Q: The target is a type 1 periplasmic binding fold superfamily protein from Mucilaginibacter: MKYFSLILLAAMVAFSSCKKLANSDVAPGNNDPNYDAHNRVFRVKASSTSTFKLVIVEYGDDGVTPYNTENADQTTPFDYGFTPVVGHKITVNIQSAGGVITASALYKGQYLDPIVTNTSGSGSTASFSYTVKD

The starting nanobody, numbered sequentially along its chain, is: QLQLVESGGGLVQAGGSMRLSCAASGTIFIDVMGWHRQAPGKQRELVARIDSGSTDYDDSVKGRFTISRDNTKNTVYLQMNSLKVEDTAVYYCAAVAFEDTGPVLEPPPYWGQGTQVTVSS

In silico complex, binder last:
């Protein structure tokens, strides 16, 4: 069992299993850049020719405490958007068992710098970080 | 379980230099590592952090402190130059990691025990 089961408590004593903390509004899974521009959405799109894992973390003001997380195991194209807090740092980490990763990040409907991918004989990884600006 | 082992603190004269180290063990992937400090009578504050794409510093240490990471050893370093008396604090290492096994029993971030840095004039 990977890190995909979440036990969430309402209080600060809640265990975070690195699966999900949802402190930011989740946007619809769509390809509507006008919605994203209007609602200041950060969006990750990803696919791979095989199964892949994806972890998105929005870190809070202290730079190390997770504020929002998204954790997914995927076999089909992934599209996830949310409205982050300005000044927070976001990381995206993707691992594919045997395929090429195609991934992009957008903010307010505009593409950010390309996500760097690394490919090996046993799989591929991709990583990205972004500081949320107004 | 992630374990953080800090080293390198001590006494140093103002204008001097010191290097802190924090080694992480028991994990496959570390997303962010950072240093915080707590001076007497003050709240703990971010000093520096490093993730896969960037480094970030508190304004009070920019140009004097450098964070770096050795991914082959899962170790983060804080090089502190031109030290001032106001840098006196307990320095804490912090990390967030993702494990490929079972549920995480402790919520992130994970903290070290802290190491004292004392800057004398």
């Amino acid at each position: 069992m990977k890190y995909f089961s979440l036990i969430l408590l309402a209080a600060m004593v809640a265990f975070s299993s690195c699966k999900k903390l949802a402190n930011s509004d989740v946007a619809p899974g769509n390809n509507d850049p006008n919605y994203d521009a209007h609602n200041r959405v950060f969006r990750v799109k990803a696919s791979s020719t095989s199964t892949f894992k994806l972890v998105i973390v929005e870190y809070g003001d202290d730079g190390v405490t997770p504020y929002n997380t998204e954790n997914a195991d995927q076999t089909t194209p992934f599209d996830y958007g949310f409205t982050p807090v300005v000044g927070h740092k976001i990381t995206v980490n993707i691992q594919s068992a045997g395929g090429v990763i195609t991934a992009s990040a957008l903010y307010k409907g505009q593409y950010l710098d390309p996500i760097v991918t690394n490919t090996s004989g046993s799989g591929s990884t991709a990583s990205f970080s972004y500081t949320v600006k107004d | 379980q992630l374990q953080l082992v800090e080293s390198g603190g001590g006494l140093v004269q103002a204008g001097g230099s010191m290097r802190l180290s924090c080694a992480a063990s028991g994990t496959i992937f570390i997303d962010v590592m950072g240093w915080h400090r707590q001076a007497p009578g003050k709240q703990r504050e971010l000093v520096a952090r490093i993730d896969s794409g960037s480094t970030d510093y508190d304004d009070s240490v920019k140009g004097r402190f450098t964070i770096s990471r050795d991914n082959t050893k899962n170790t983060v370093y804080l090089q502190m130059n031109s030290l001032k008396v106001e840098d006196t604090a307990v320095y804490y290492c912090a990390a967030v990691a993702f494990e490929d096994t079972g549920p995480v029993l402790e919520p992130p971030p994970y903290w070290g025990q802290g190491t004292q840095v004392t800057v004398s004039s």

A: All structures and binding effects here come from computation, not measurement.

Q: What does tyrosine in place of the binder's Val104 do?

A: It is predicted to be strongly deleterious, so the starting design remains the baseline. Val104, in CDR3, has no steady contact with the target, yet with tyrosine the binder cannot be placed reliably. The contacts do not explain why.

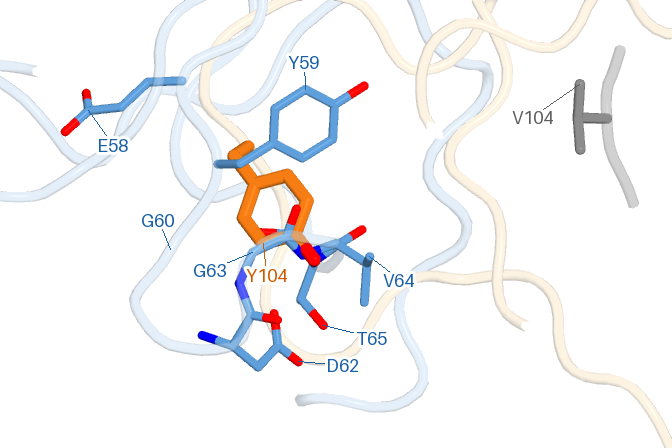
Tyrosine (orange) in place of Val104 (gray), overlaid on the earlier pose near target Tyr59, Asp62 and Val64 (blue). These views use one predicted model apiece and draw its polar contacts as dashes; some don't hold up in repeat predictions, and the text doesn't count them.

Q: And valine in place of Ala94?

A: This is computed to be favorable and joins the baseline. Both side chains rest against target Val64, but the pose shifts: binder Val96 now also reaches Val64, while binder Pro109 leaves target Thr65. The larger side chain probably encloses Val64 more snugly.

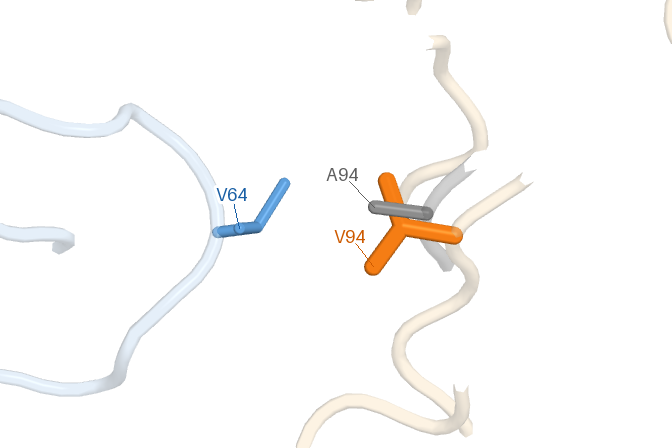
Valine in place of Ala94, beside target Val64.

Q: What about serine in place of Phe29, with tyrosine in place of Arg49?

A: The variant is a far poorer predicted binder and is dropped. In the baseline, Phe29 touches target Asn93, while Arg49 hydrogen-bonds to the backbone of target Gly63 and lies against Lys89. No dependable pose emerges afterward, and neither edit can be blamed alone.

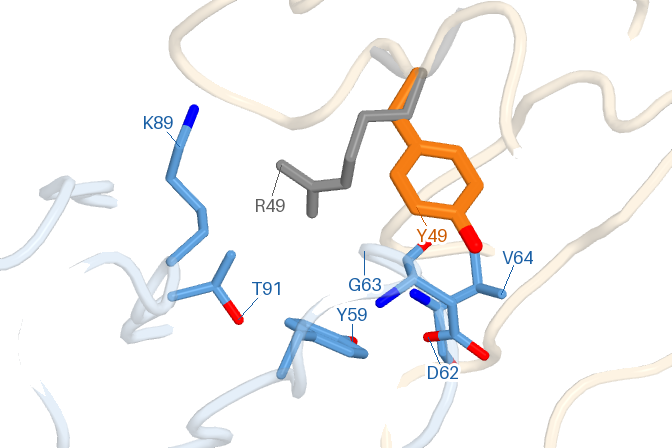
Tyrosine in place of Arg49, overlaid on the earlier pose near target Gly63 and Lys89.

Q: How does a round with serine in place of Ile28 and leucine in place of Phe98 fare?

A: It is predicted to be beneficial, and both edits are kept. Position 28, in CDR1, makes no lasting contact either way. As the pose shifts, CDR3 position 98 moves from target Val57 to Val55. Leucine may fit this valine-lined strand better than a ring does, though its effect is not isolated.

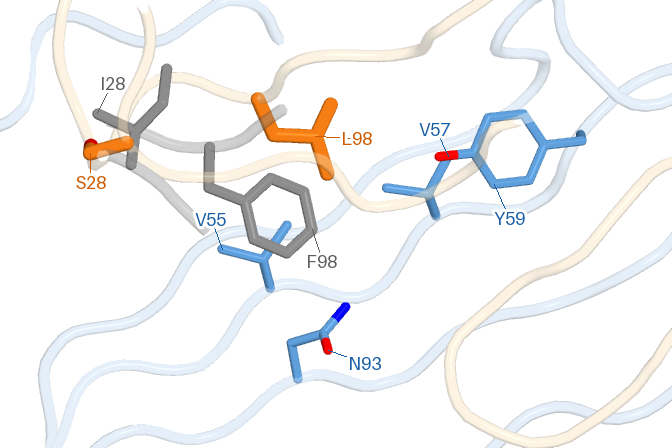
Leucine in place of Phe98 and serine in place of Ile28, with target Val55 and Val57.

Q: Glutamate in place of Ser54, and asparagine in place of Gly102?

A: Together they are predicted to be neutral, so the baseline stands. Ser54 hydrogen-bonds to target Ser129. In a shifted pose, glutamate holds Ser129 through its own backbone, touches target Tyr130 and bonds to Thr131, while position 102 stays free. The cost of taking glutamate out of water may cancel the added bonds.

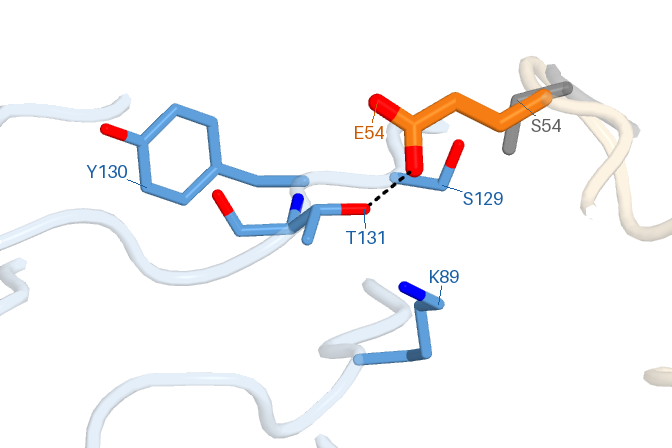
Glutamate in place of Ser54, with target Ser129, Tyr130 and Thr131.

Q: What comes of lysine in place of both Glu106 and Pro108?

A: The result is a better predicted binder and becomes the baseline. Neither lysine holds the target, and Glu106 does not either. Binder positions 108 and 109 give up target Pro66 and Val64, respectively. However, the pose shifts and CDR3 engages elsewhere: the Gly102 backbone bonds to target Lys53, Val104 meets target Asn71, and Leu105 meets target Val55. The benefit therefore seems indirect.

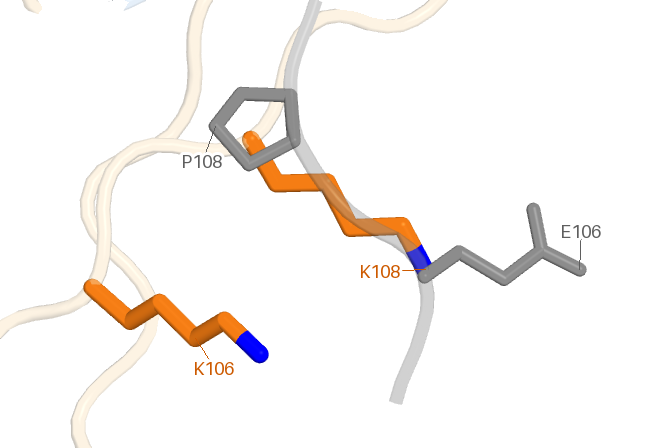
Lysine in place of Glu106 and Pro108, with the old binder overlaid on the new pose and no target residue close enough to show.

Q: Next, phenylalanine in place of Val32 and alanine in place of Val94?

A: That pair is computed to be unfavorable and is left out. Phenylalanine keeps position 32's contact with target Tyr59 and adds Val64, but alanine scarcely reaches Val64. Given the earlier advantage of valine at 94, the ring probably fails to make up for the lost packing.

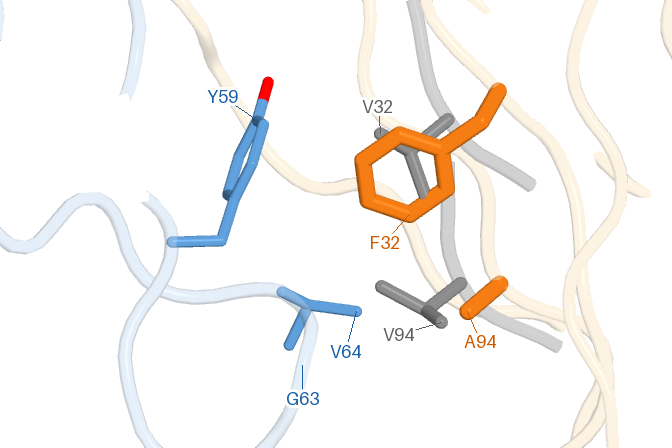
Phenylalanine in place of Val32 and alanine in place of Val94, with target Tyr59 and Val64.

Q: How about arginine in place of Ser52 and alanine in place of Asp56?

A: This round is predicted to be neutral, and neither edit is kept. Ser52 only grazes the target strand from Ser127 to Ser129, whereas arginine settles against Ser127. Alanine touches target Lys89 as Asp56 does, suggesting that the charge at 56 is dispensable.

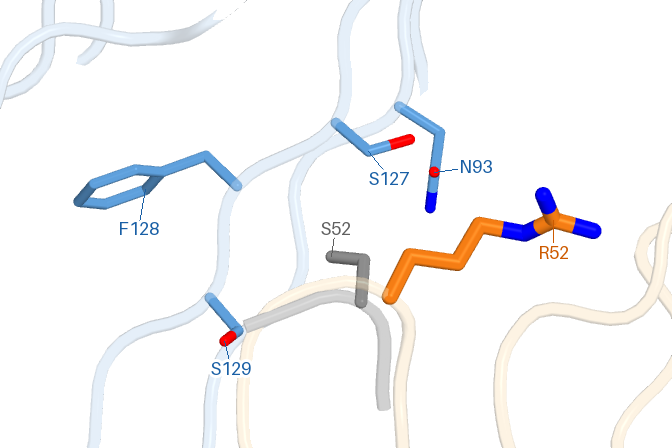
Arginine in place of Ser52, with target Ser127, Phe128 and Ser129.

Q: And tryptophan in place of Val96, with leucine in place of Pro109?

A: They are computed to be highly unfavorable and are discarded. Val96 sits against target Tyr59 and Val64, and Pro109 against target Pro66, but the variant has no trustworthy pose. Extra bulk may crowd this patch, or CDR3 may need proline's rigidity.

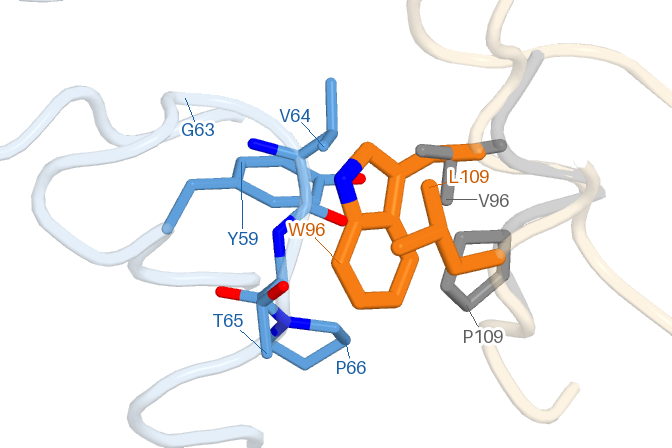
Tryptophan in place of Val96 and leucine in place of Pro109, overlaid on the earlier pose near target Tyr59, Val64 and Pro66.

Q: What does leucine in place of Ser52 do alone?

A: It is predicted to be neutral, so serine stays. Like arginine, leucine firms up the contact with target Ser127, while the hydrogen bond to target Ser129 passes from binder Gly53 to Ser54. The position appears tolerant.

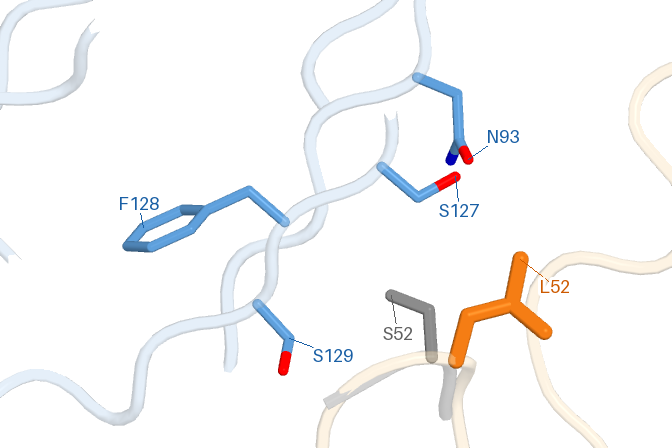
Leucine in place of Ser52, with target Ser127, Phe128 and Ser129.

Q: Histidine in place of Asp51, plus tyrosine in place of Pro107?

A: This is a much poorer predicted binder, and the baseline holds. Asp51 touches target Thr91 and hydrogen-bonds to Ser129; in a shifted pose, histidine bonds to target Asn93 instead and leans on Thr91, Phe128 and Ser129. Pro107 nestles among target Val57, Pro66 and Thr69, whereas tyrosine reaches only Val55 and Val57. Binder Leu98 also loses target Val55 and Asn93, so the larger rings may be displacing useful packing.

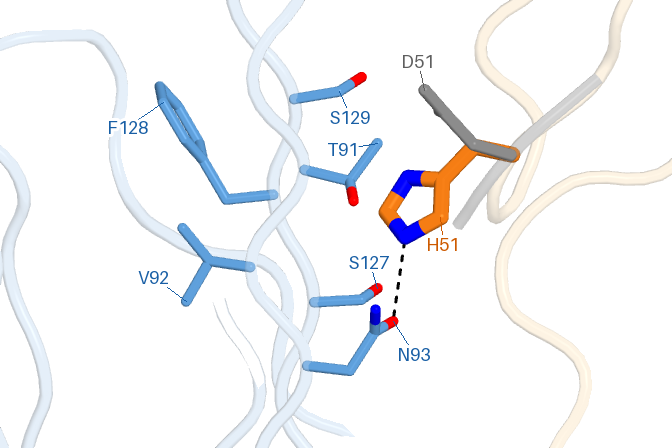
Histidine in place of Asp51, with the old binder overlaid on the new pose near target Thr91, Asn93 and Ser129.

Q: What about leucine in place of Asp31 and glutamine in place of Pro107?

A: The combination is predicted to be severely deleterious and is not kept. Asp31, in CDR1, hydrogen-bonds to target Tyr59, Thr91 and Asn93. Leucine's side chain cannot, and merely touches Asn93. Glutamine keeps target Val57 and bonds to Thr69 but loses Pro66. Both the missing polar network and the missing proline could contribute.

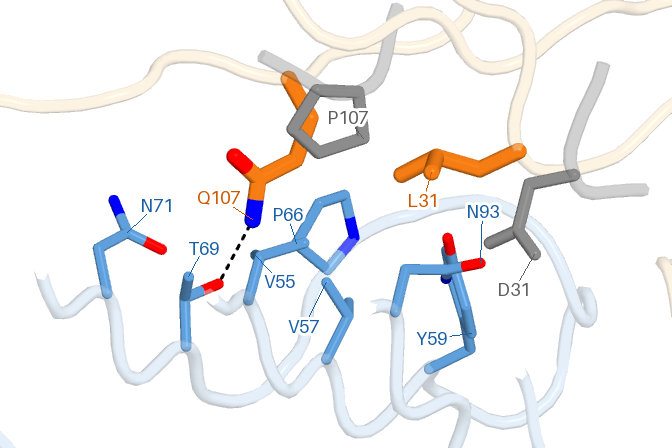
Glutamine in place of Pro107 and leucine in place of Asp31, with target Val57, Tyr59, Thr69 and Asn93.

Q: And serine in place of Asp51, with glycine in place of Asp100?

A: They are computed to be unfavorable, so both aspartates remain. Serine bonds to target Ser129 through its backbone but loses Asp51's contact with target Thr91. Glycine removes the salt bridge from Asp100 to target Lys53. Either loss might account for the result.

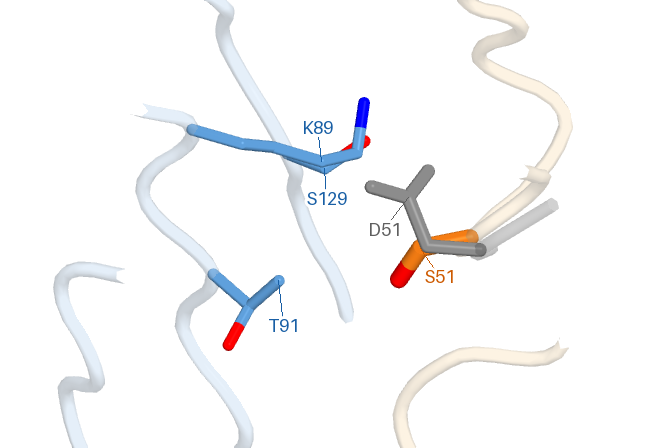
Serine in place of Asp51, with target Lys89, Thr91 and Ser129.

Q: How do glutamine in place of Asp31 and tyrosine in place of Asp100 fare?

A: The variant is a poorer predicted binder and is set aside. Glutamine preserves the hydrogen bonds to target Tyr59 and Asn93, but not the one to Thr91. Tyrosine only brushes target Lys53, so the salt bridge is gone again. Short acidic side chains seem to suit these sites, though the two effects cannot be separated.

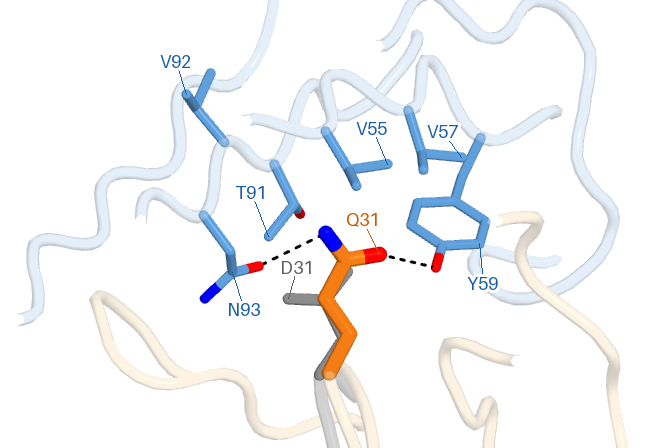
Glutamine in place of Asp31, with target Tyr59, Thr91 and Asn93.

Q: Glycine in place of Ser54?

A: That edit is predicted to be neutral and is not adopted. In the current baseline, Ser54 hardly meets target Ser129, and the same goes for glycine, so there seems little to lose.

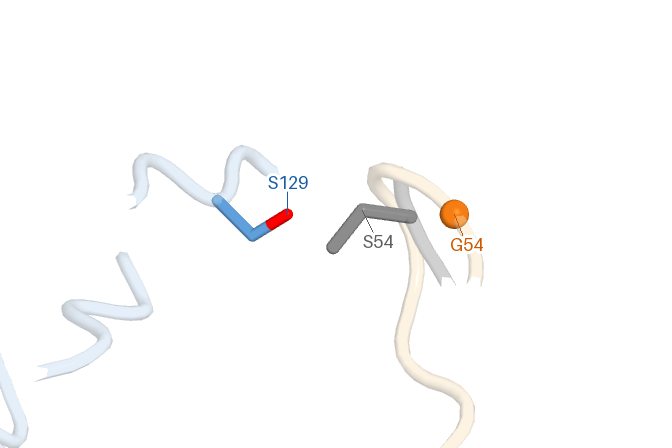
Glycine in place of Ser54, near target Ser129.

Q: What of leucine in place of Val104 and threonine in place of Leu105?

A: This is a comparable predicted binder, leaving the baseline unchanged. Position 104 still lies against target Asn71, and threonine retains both the backbone bond to Asn71 and the contact with target Val55. Some contacts disappear at little apparent cost, including those from binder positions 102 and 105 to target Lys53.

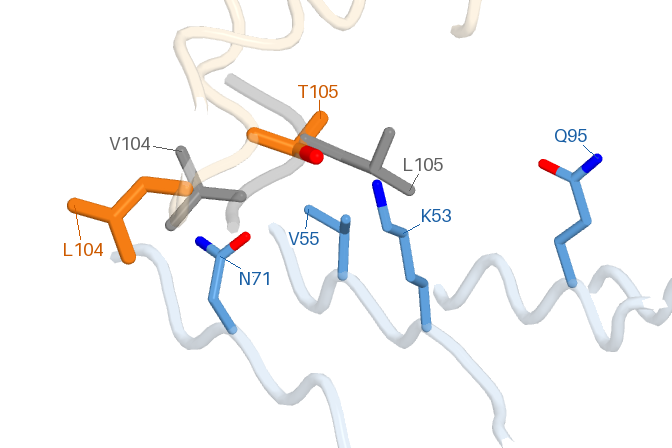
Threonine in place of Leu105 and leucine in place of Val104, with target Lys53, Val55 and Asn71.

Q: And valine in place of Phe29?

A: It is computed to be neutral, and phenylalanine stays. The ring skims target Asn93 and Ser127, while valine skims Gln95, so this CDR1 position probably contributes little.

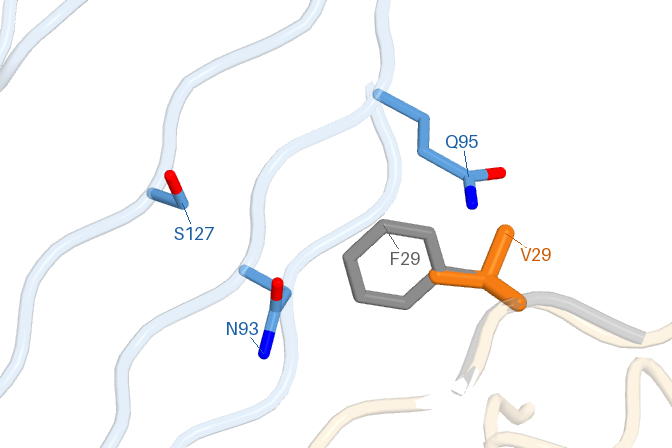
Valine in place of Phe29, with target Asn93, Gln95 and Ser127.

Q: What happens with glutamine in place of Arg49?

A: The edit is predicted to be neutral and is not carried forward. Glutamine still touches target Gly63 but loses arginine's hydrogen bond there and its contact with target Lys89. Binder His36 also lets go of target Asp62. Perhaps in compensation, Lys89 gains a salt bridge from binder Asp51 and a hydrogen bond from binder Ser54.

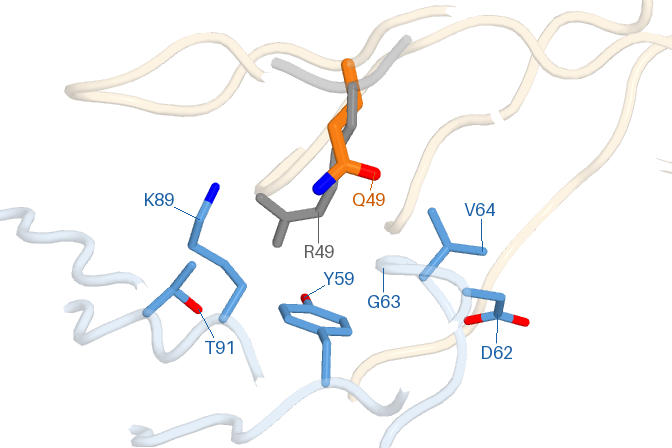
Glutamine in place of Arg49, with target Asp62, Gly63 and Lys89.

Q: Which design ranks highest overall?

A: It has serine in place of Ile28, valine in place of Ala94, leucine in place of Phe98, and lysine in place of both Glu106 and Pro108. It is a far better predicted binder than the start, with a confidently modelled interface: QLQLVESGGGLVQAGGSMRLSCAASGTSFIDVMGWHRQAPGKQRELVARIDSGSTDYDDSVKGRFTISRDNTKNTVYLQMNSLKVEDTAVYYCVAVALEDTGPVLKPKPYWGQGTQVTVSS

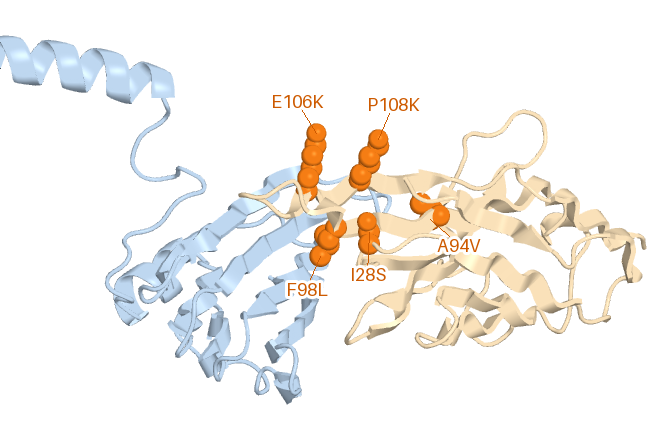
The whole complex, with the target pale blue, the binder pale orange and side chains that differ from the start as orange spheres.

Q: So what does this target want from a binder?

A: The predictions favor hydrophobic cover for target Val64 and Tyr59, supplied by binder Val32, Val94, Val96 and Trp111. Valine at 94 is the only gain traced to a single edit. They also favor a CDR3 that lays Leu98, Leu105, Pro107 and Pro109 across target Val55, Val57 and Pro66.

On the polar side, they favor aspartate at binder position 31 for target Tyr59, Thr91 and Asn93, at 51 for target Ser129, and at 100 for target Lys53, although this evidence comes from paired edits. Binder positions 29, 52, 54 and 56 accept some variation without gain, as do 49 with glutamine and 105 with threonine.

The predictions argue against tyrosine at binder position 104. Less certainly, they also disfavor large rings at 32, 49, 51 or 96, and replacing Pro107 or Pro109.